The binder covers a mostly helical surface of a DUF4143 domain-containing protein from Bacteroidales, where a patch of leucine and phenylalanine lies alongside exposed tyrosines and charged side chains.

Target sequence: NEDALRLCVRRLAESVMQPCSLNRLSNLVKSTGVPCSPSTIMEYVRYLQESCLLISLDNYASKFTEKETVKKHYFVDNGLLHLFINNPDTLLLENLCAITLYKKYGGGIYYFNRNIEVDFYVPDDGLAVQASYRMSDEATLEREIKALVALNSLYPLRKALIVTYEDEGVMEREGLKIEIVPVWKWVLNGES

Starting binder, a 63-residue minibinder: MDFKKIFEEIFEDAMVNNMKVKNQRAAKTLIELMNSGKYSEKEKEEIESAFFKVLAEQIEKNR

Structure prediction before any mutation:
């Protein structure tokens, strides 16, 4: 039991930036030779959620497609996440964003994925947040901007943020003001 | 050193009835021990193993 639980937690940590189904998680654990059913994984994930060790987000876009939601899971403490991942800077940034938003909005946060992906969406406050470790990768930046613009066209945003390791700025695309905020500043100010 | 007992005592604390608080304390204790600089790599493996053994026991108890 402890071997499967330990592997489940490690696989969750490795999957922080990506939606991860219970079946996928079960298969990842099984691939190491440890027997583990999807029902066992569901029990472990449920326990971790109820213990407030995980924050789990639904896909807001699923309301349009009637697709069943695959959840994204984040850890409530970056120190815990850091124990299980190597070379963690991108994962720790996104996870810190999840923690920061969870403190303010609780269960009112989602991810949005329909053709384009927005890391965090808070519908009740019109807020969208992308976590982007580096602004120097132009292809990645353009994808993140396009996703915010697409979300704004469906649900007008009060505020659109790109949270970064160190970069700061403001830009506008197709009438949407996008603020670029370093994570140290965003966390310290406690606001979106 | 009996690392399992450290985690067992958190879950056995009769003054705390909230499993969320107990699990969060256990996770924080794991983080503190692993980052303390006091333990060899072998001891860190023992600490992690102890944490998951106790956590697995709690899952069984609460089934």
């Amino acid at each position: 039991n402890e071997d499967a639980l330990r592997l489940c937690v490690r696989r969750l940590a490795e999957s922080v930036m990506q939606p991860c189904s219970l079946n996928r998680l079960s298969n990842l654990v099984k691939s190491t030779g440890v027997p583990c059913s999807p029902s066992t994984i569901m029990e472990y994930v449920r326990y971790l959620q109820e213990s407030c060790l995980l924050i789990s987000l639904d896909n807001y876009a699923s309301k349009f497609t009637e697709k069943e939601t695959v959840k994204k899971h984040y850890f409530v403490d970056n120190g815990l996440l850091h124990l299980f991942i190597n070379n963690p800077d991108t994962l720790l940034l996104e996870n810190l964003c999840a923690i920061t938003l969870y403190k303010k909005y609780g269960g009112g946060i989602y991810y949005f994925n329909r053709n384009i992906e927005v890391d965090f969406y808070v519908p009740d406050d019109g807020l969208a947040v992308q976590a982007s470790y580096r602004m120097s990768d132009e292809a990645t930046l353009e994808r993140e901007i396009k996703a915010l613009v697409a979300l704004n066209s469906l649900y007008p945003l009060r505020k659109a943020l790109i949270v970064t390791y160190e970069d700061e700025g403001v830009m506008e695309r197709e009438g949407l003001k996008i603020e670029i905020v370093p994570v140290w500043k965003w966390v310290l100010n406690g606001e979106s | 050193m009996d690392f399992k007992k450290i985690f067992e005592e958190i879950f056995e604390d009769a003054m705390v009835n909230n499993m969320k608080v107990k699990n969060q304390r256990a996770a924080k204790t794991l983080i503190e021990l692993m980052n303390s600089g006091k333990y060899s790599e072998k001891e860190k493996e023992e600490i992690e193993s102890a944490f998951f053994k106790v956590l697995a026991e709690q899952i069984e108890k609460n089934r």

The binder's second helix lies against target S51, C52, L80 and L83, while its third runs past R6, R10, E43 and Y47. All structures and binding effects here are computed, and only experiments could confirm them. Mutations always refer to the binder, and each variant is built on and compared with the best design so far.

The first mutation is N23H. The asparagine hydrogen-bonds to target Y47 and S51 and also touches L53. The predicted change in binding is an increase, so H23 is carried forward. Histidine keeps the same neighbors and the bond to Y47, though not the bond to S51. Its flat ring may fit this spot better while remaining polar.

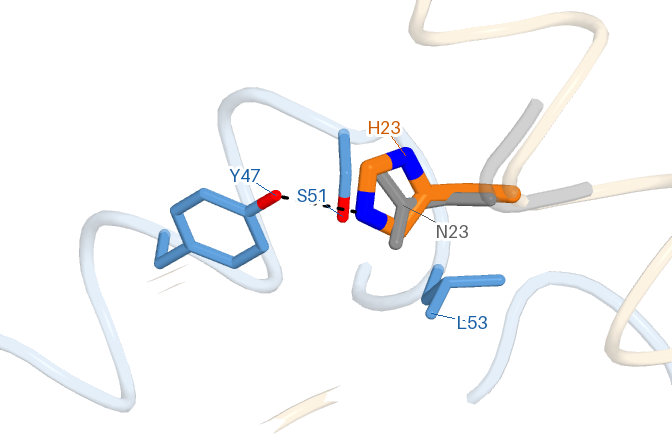
N23H beside target Y47, S51 and L53, with the old side chain gray, the new one orange and the target's residues blue. Only one of the repeated predictions is pictured each time, with dashes for its possible hydrogen bonds; a bond that most other predictions lack is treated as absent in the text.

F52M replaces a ring that rests against target L5, R6, V9 and F84. This form is predicted to grip the target far less tightly. Methionine loses L5, which suggests that a slim, flexible chain cannot fill the space as the ring does.

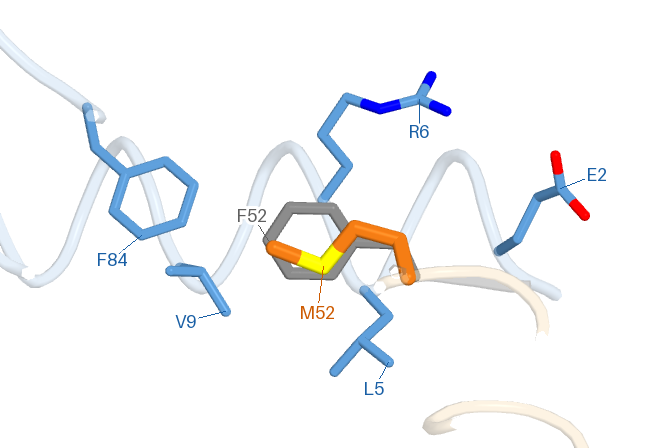
F52M with target E2, L5, R6, V9 and F84.

E48L changes a glutamate that forms salt bridges with target R6 and R10. The variant is classed as affinity-lowering in the prediction. Leucine touches R6 and reaches F84, but that hydrophobic contact apparently does not repay the lost charge pairing.

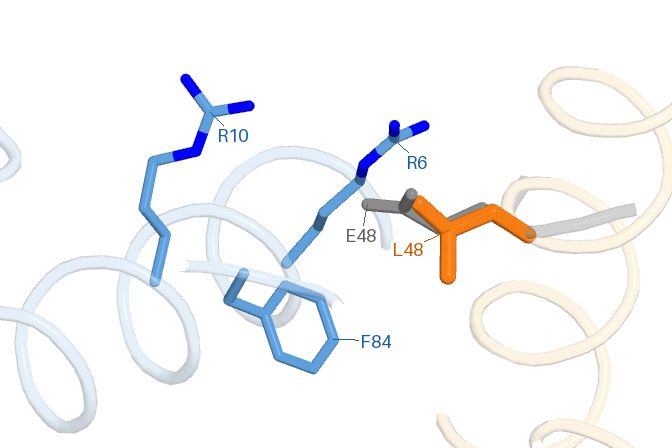
E48L with target R6, R10 and F84.

L30F, A56T and I59Y come together. L30 touches target L83, A56 touches E2, and I59 lies against L5, E43, Y44 and Y47. Computed binding increases, and all three join the best design so far. F30 spreads across target L80, L83 and F84, T56 stays by E2, and Y59 gives up L5 but hydrogen-bonds to E43. Broader aromatic coverage is a plausible reason, though no single mutation can take the credit.

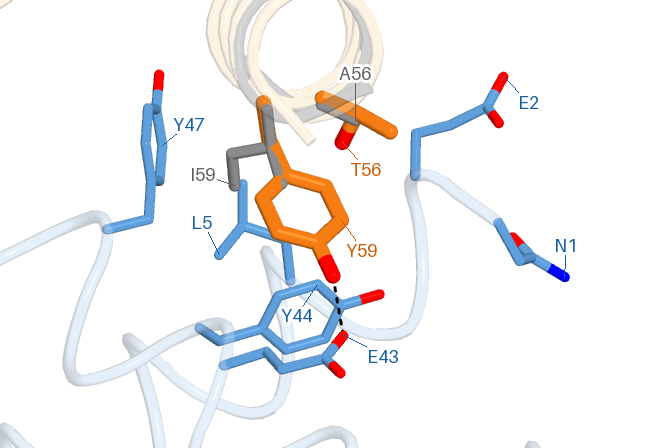
I59Y and A56T with target N1, E2, L5, E43, Y44 and Y47.

A26G alters a second-helix alanine that makes no lasting contact with the target. The modelled grip is much weaker. Glycine makes no contact either, and a salt bridge from binder E45 to target R6 disappears. Glycine favors helices far less than alanine does, so the cost may lie in the binder's own fold.

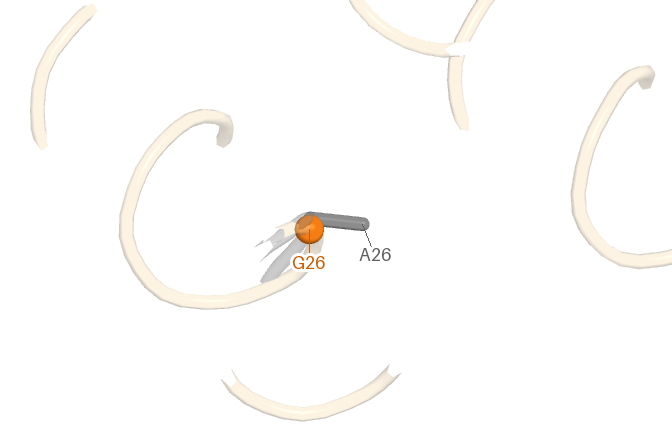
A26G, with no target residue near enough to draw.

The next variant combines H23S, F30Y and K53E. H23 bonds to target Y47, F30 covers L80, L83 and F84, and K53 touches E2. The set is predicted to lower affinity. Serine loses Y47, while the other two keep their neighbors. That lost bond, a hydroxyl on a hydrophobic patch and an acid beside target E2 could each contribute.

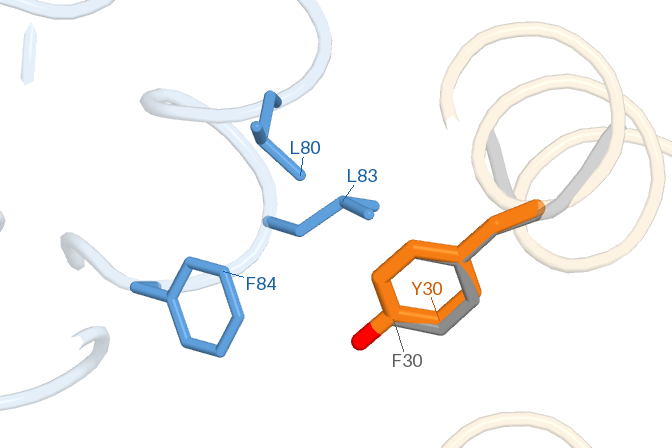
F30Y with target L80, L83 and F84.

E12K reverses a charge on the first helix, at a residue that does not engage the target. Predicted binding is essentially unchanged, and E12 stays. The lysine finds no partner either, consistent with a position outside the interface.

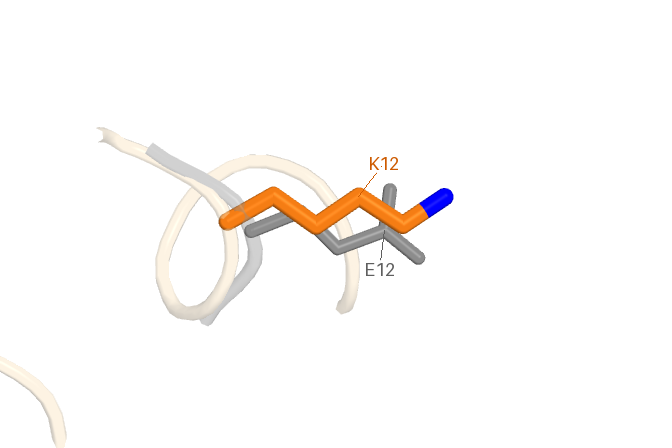
E12K, with no target residue within drawing range.

K28S, K42E and K53R replace three lysines. K28 paired with target D77 at the start, but now neither it nor K42 has a regular partner, while K53 touches E2. This form is expected to hold the target more tightly and becomes the best design so far. R53 makes a salt bridge with target D3, while S28 and E42 stay clear of the target. Hydrogen bonds also appear from binder H23 to target S51 and from binder S49 to target R6. This polar network may explain the gain, but the mutations are not tested separately.

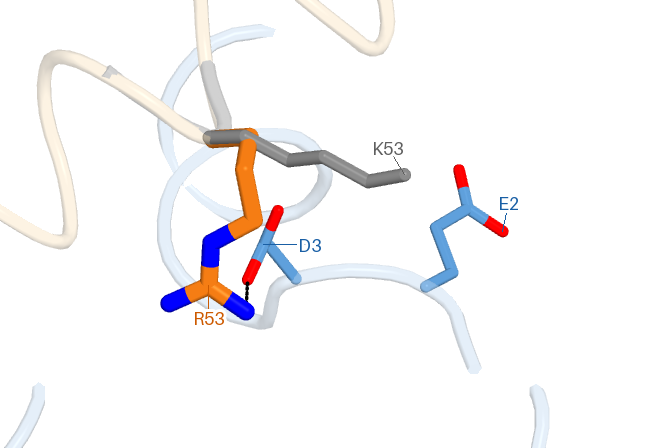
K53R with target E2 and D3.

F30V, E48D and Y59K change the ring on the target's hydrophobic patch, the acid bridging R6 and R10, and the tyrosine bonded to E43. The prediction marks this variant as strongly affinity-lowering. Valine only grazes target L80 and L83, and the shorter aspartate loses R10. Lysine forms a salt bridge with E43, but the lost coverage and reach elsewhere may outweigh it.

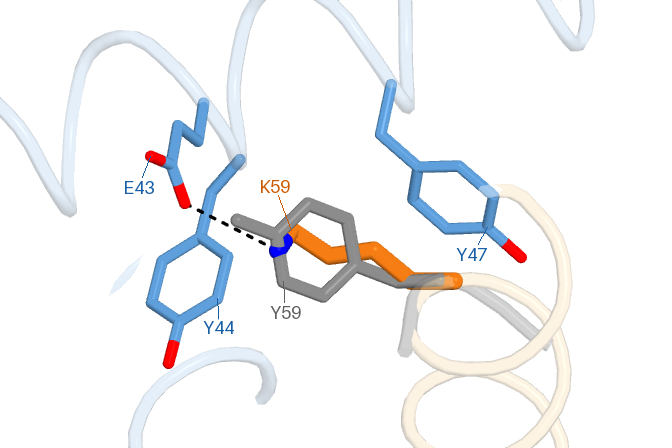
Y59K with target E43, Y44 and Y47.

H23L, S49N and T56H follow. H23 hydrogen-bonds to target Y47 and S51, S49 bonds to R6, and T56 brushes D3 and L5. The computed effect is a large decrease in binding. Leucine stays in place but cannot make histidine's bonds, and asparagine hardly reaches R6. H56 gains contacts with target N1, E2, L5 and Y44, which seem not to compensate for the polar losses.

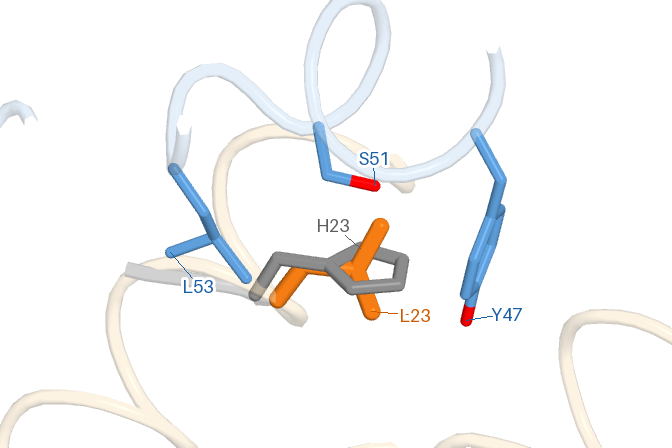
H23L with target Y47, S51 and L53.

In E48I, L55M and Y59W, the old residues are the glutamate paired with target R6 and R10, a leucine against Y47, and the tyrosine bonded to E43. The binder is predicted to grip far more loosely. M55 behaves much like leucine, but isoleucine forfeits the salt bridges and tryptophan the hydrogen bond. Hydrophobic bulk appears to be a poor substitute for these polar links.

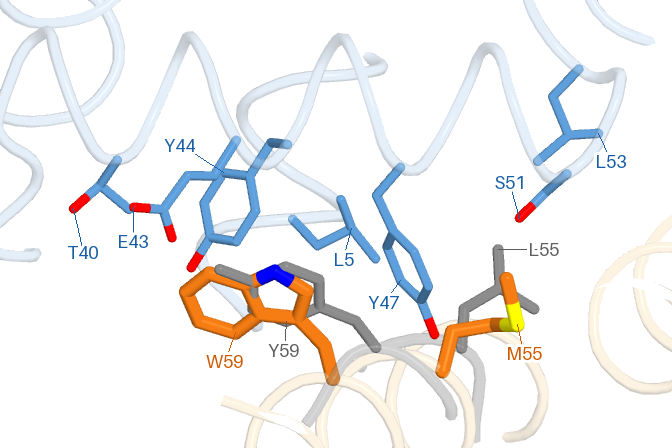
Y59W and L55M with target L5, T40, E43, Y44, Y47, S51 and L53.

E45R, E48D and S49T all alter residues that bond to target R6, with E48 also reaching R10. The variant is modelled as affinity-lowering. R45 and T49 let go of the target, and D48 pairs only with R6. Dismantling this cluster, and placing a positive charge near the target's arginine, probably accounts for the drop.

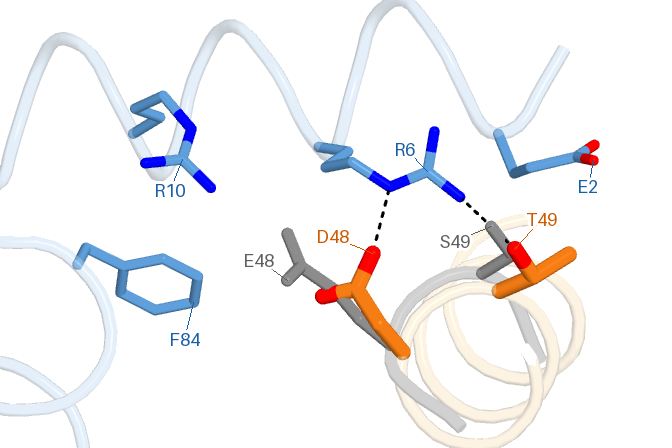
E48D and S49T with target E2, R6, R10 and F84.

K20L, I31S and E48D affect contacts with target C52, with G79 and L80, and with R6 and R10, respectively. Predicted binding falls sharply. Leucine adds target S51, but serine loses L80 and aspartate again misses R10. A small polar residue probably covers the hydrophobic patch poorly, although its share of the loss is unknown.

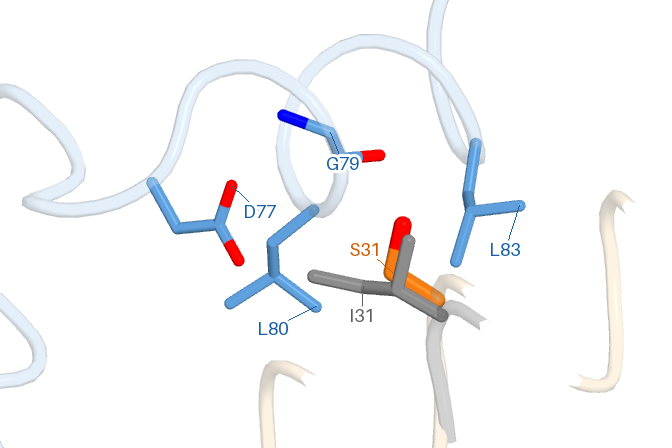
I31S with target D77, G79, L80 and L83.

E12K and F30Y return, now with T56A. E12 is away from the target, F30 covers L80, L83 and F84, and T56 lightly contacts D3 and L5. The expected grip is much weaker. Y30 keeps the same neighbors, A56 touches target E2, and the bonds from binder H23, S49 and R53 to target S51, R6 and D3 vanish. E12K alone made little difference earlier, so suspicion falls on the other two, perhaps on burying the tyrosine hydroxyl.

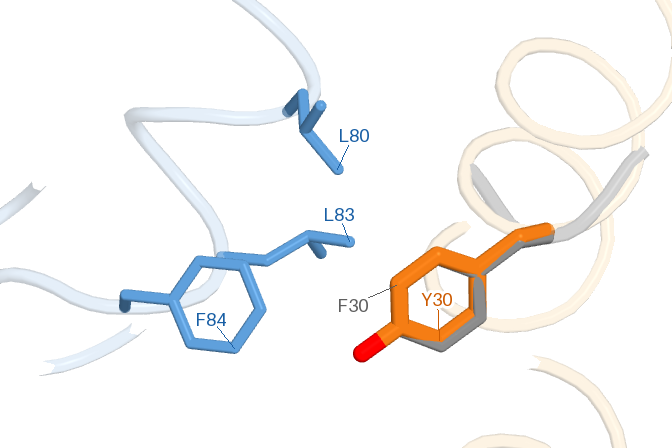
F30Y among target L80, L83 and F84.

F52M, Q58F and Y59V replace the ring against target L5, R6, V9 and F84, a glutamine skimming Y47, and the tyrosine bonded to E43. The variant is predicted to be strongly affinity-lowering. Its placement on the target is too uncertain for contacts to be read. F52M was costly alone, and removing another ring may compound that.

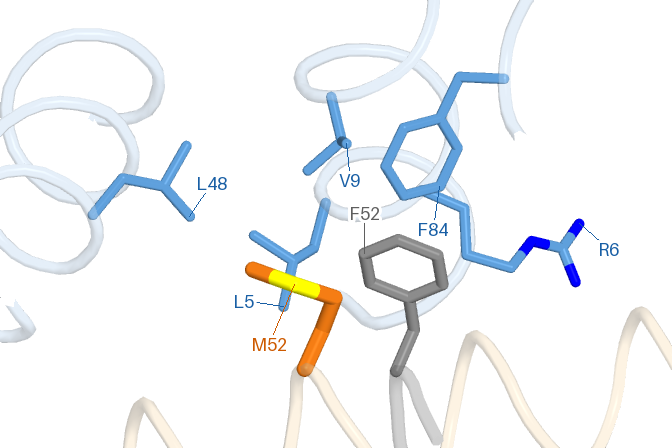
F52M with target L5, R6, V9, L48 and F84.

Q24D, E45K and Y59R change a slight contact with target C52, a salt bridge with R6, and the hydrogen bond to E43. The computed change is a large loss of binding. D24 and K45 find no stable partner, while R59 pairs with target E43 and still touches Y44 and Y47. As with lysine at 59, the new salt bridge does not rescue the set, possibly because the ring or the acid at 45 matters more.

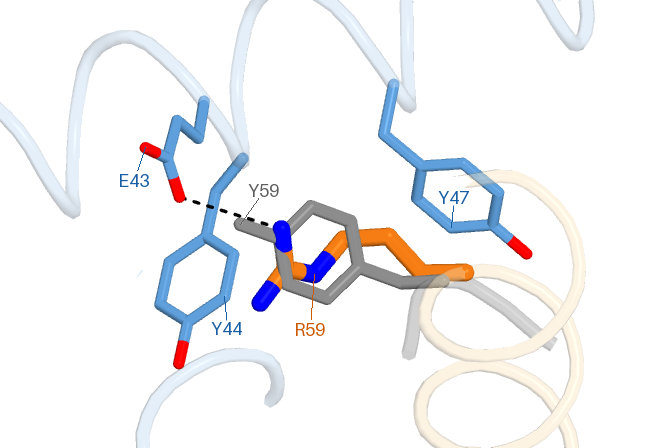
Y59R with target E43, Y44 and Y47.

The best design overall carries N23H, K28S, L30F, K42E, K53R, A56T and I59Y. Its modelled interface is confident, and it is predicted to bind far better than the start.

Final binder: MDFKKIFEEIFEDAMVNNMKVKHQRAASTFIELMNSGKYSEEEKEEIESAFFRVLTEQYEKNR

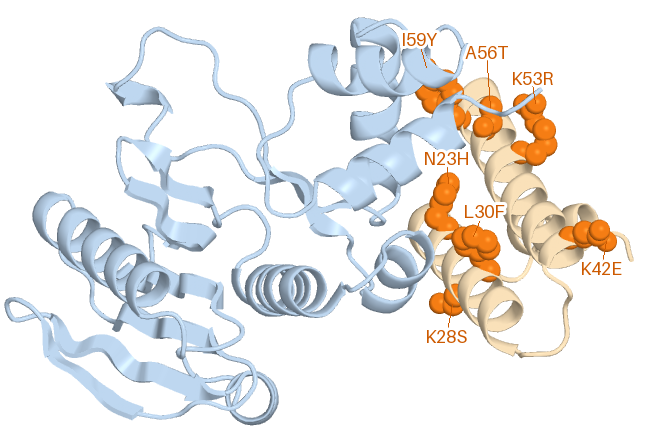
The whole final complex, with the target pale blue, the binder pale orange and the side chains that differ from the start as orange spheres.

For this target, the predictions favor a hydrophobic center with well-matched polar edges. Binder F52 fills the space by target L5, V9 and F84, while F30, I31 and M34 cover the patch around L80 and L83. Target Y47 is best met by histidine at 23, leucine at 55 and tyrosine at 59, whose hydroxyl also reaches E43. Target R6 and R10 call for a full-length glutamate at 48, with E45 and S49 supporting it at R6, and target D3 pairs with arginine at 53.

The clearest things to avoid, each tested alone, are methionine at 52, leucine at 48 and glycine at 26. Evidence from combined mutations, which is less certain, also argues against shortening the acid at 48, putting positive charge at 45, shrinking 30 or 31, adding a hydroxyl to the ring at 30, and replacing H23 or Y59.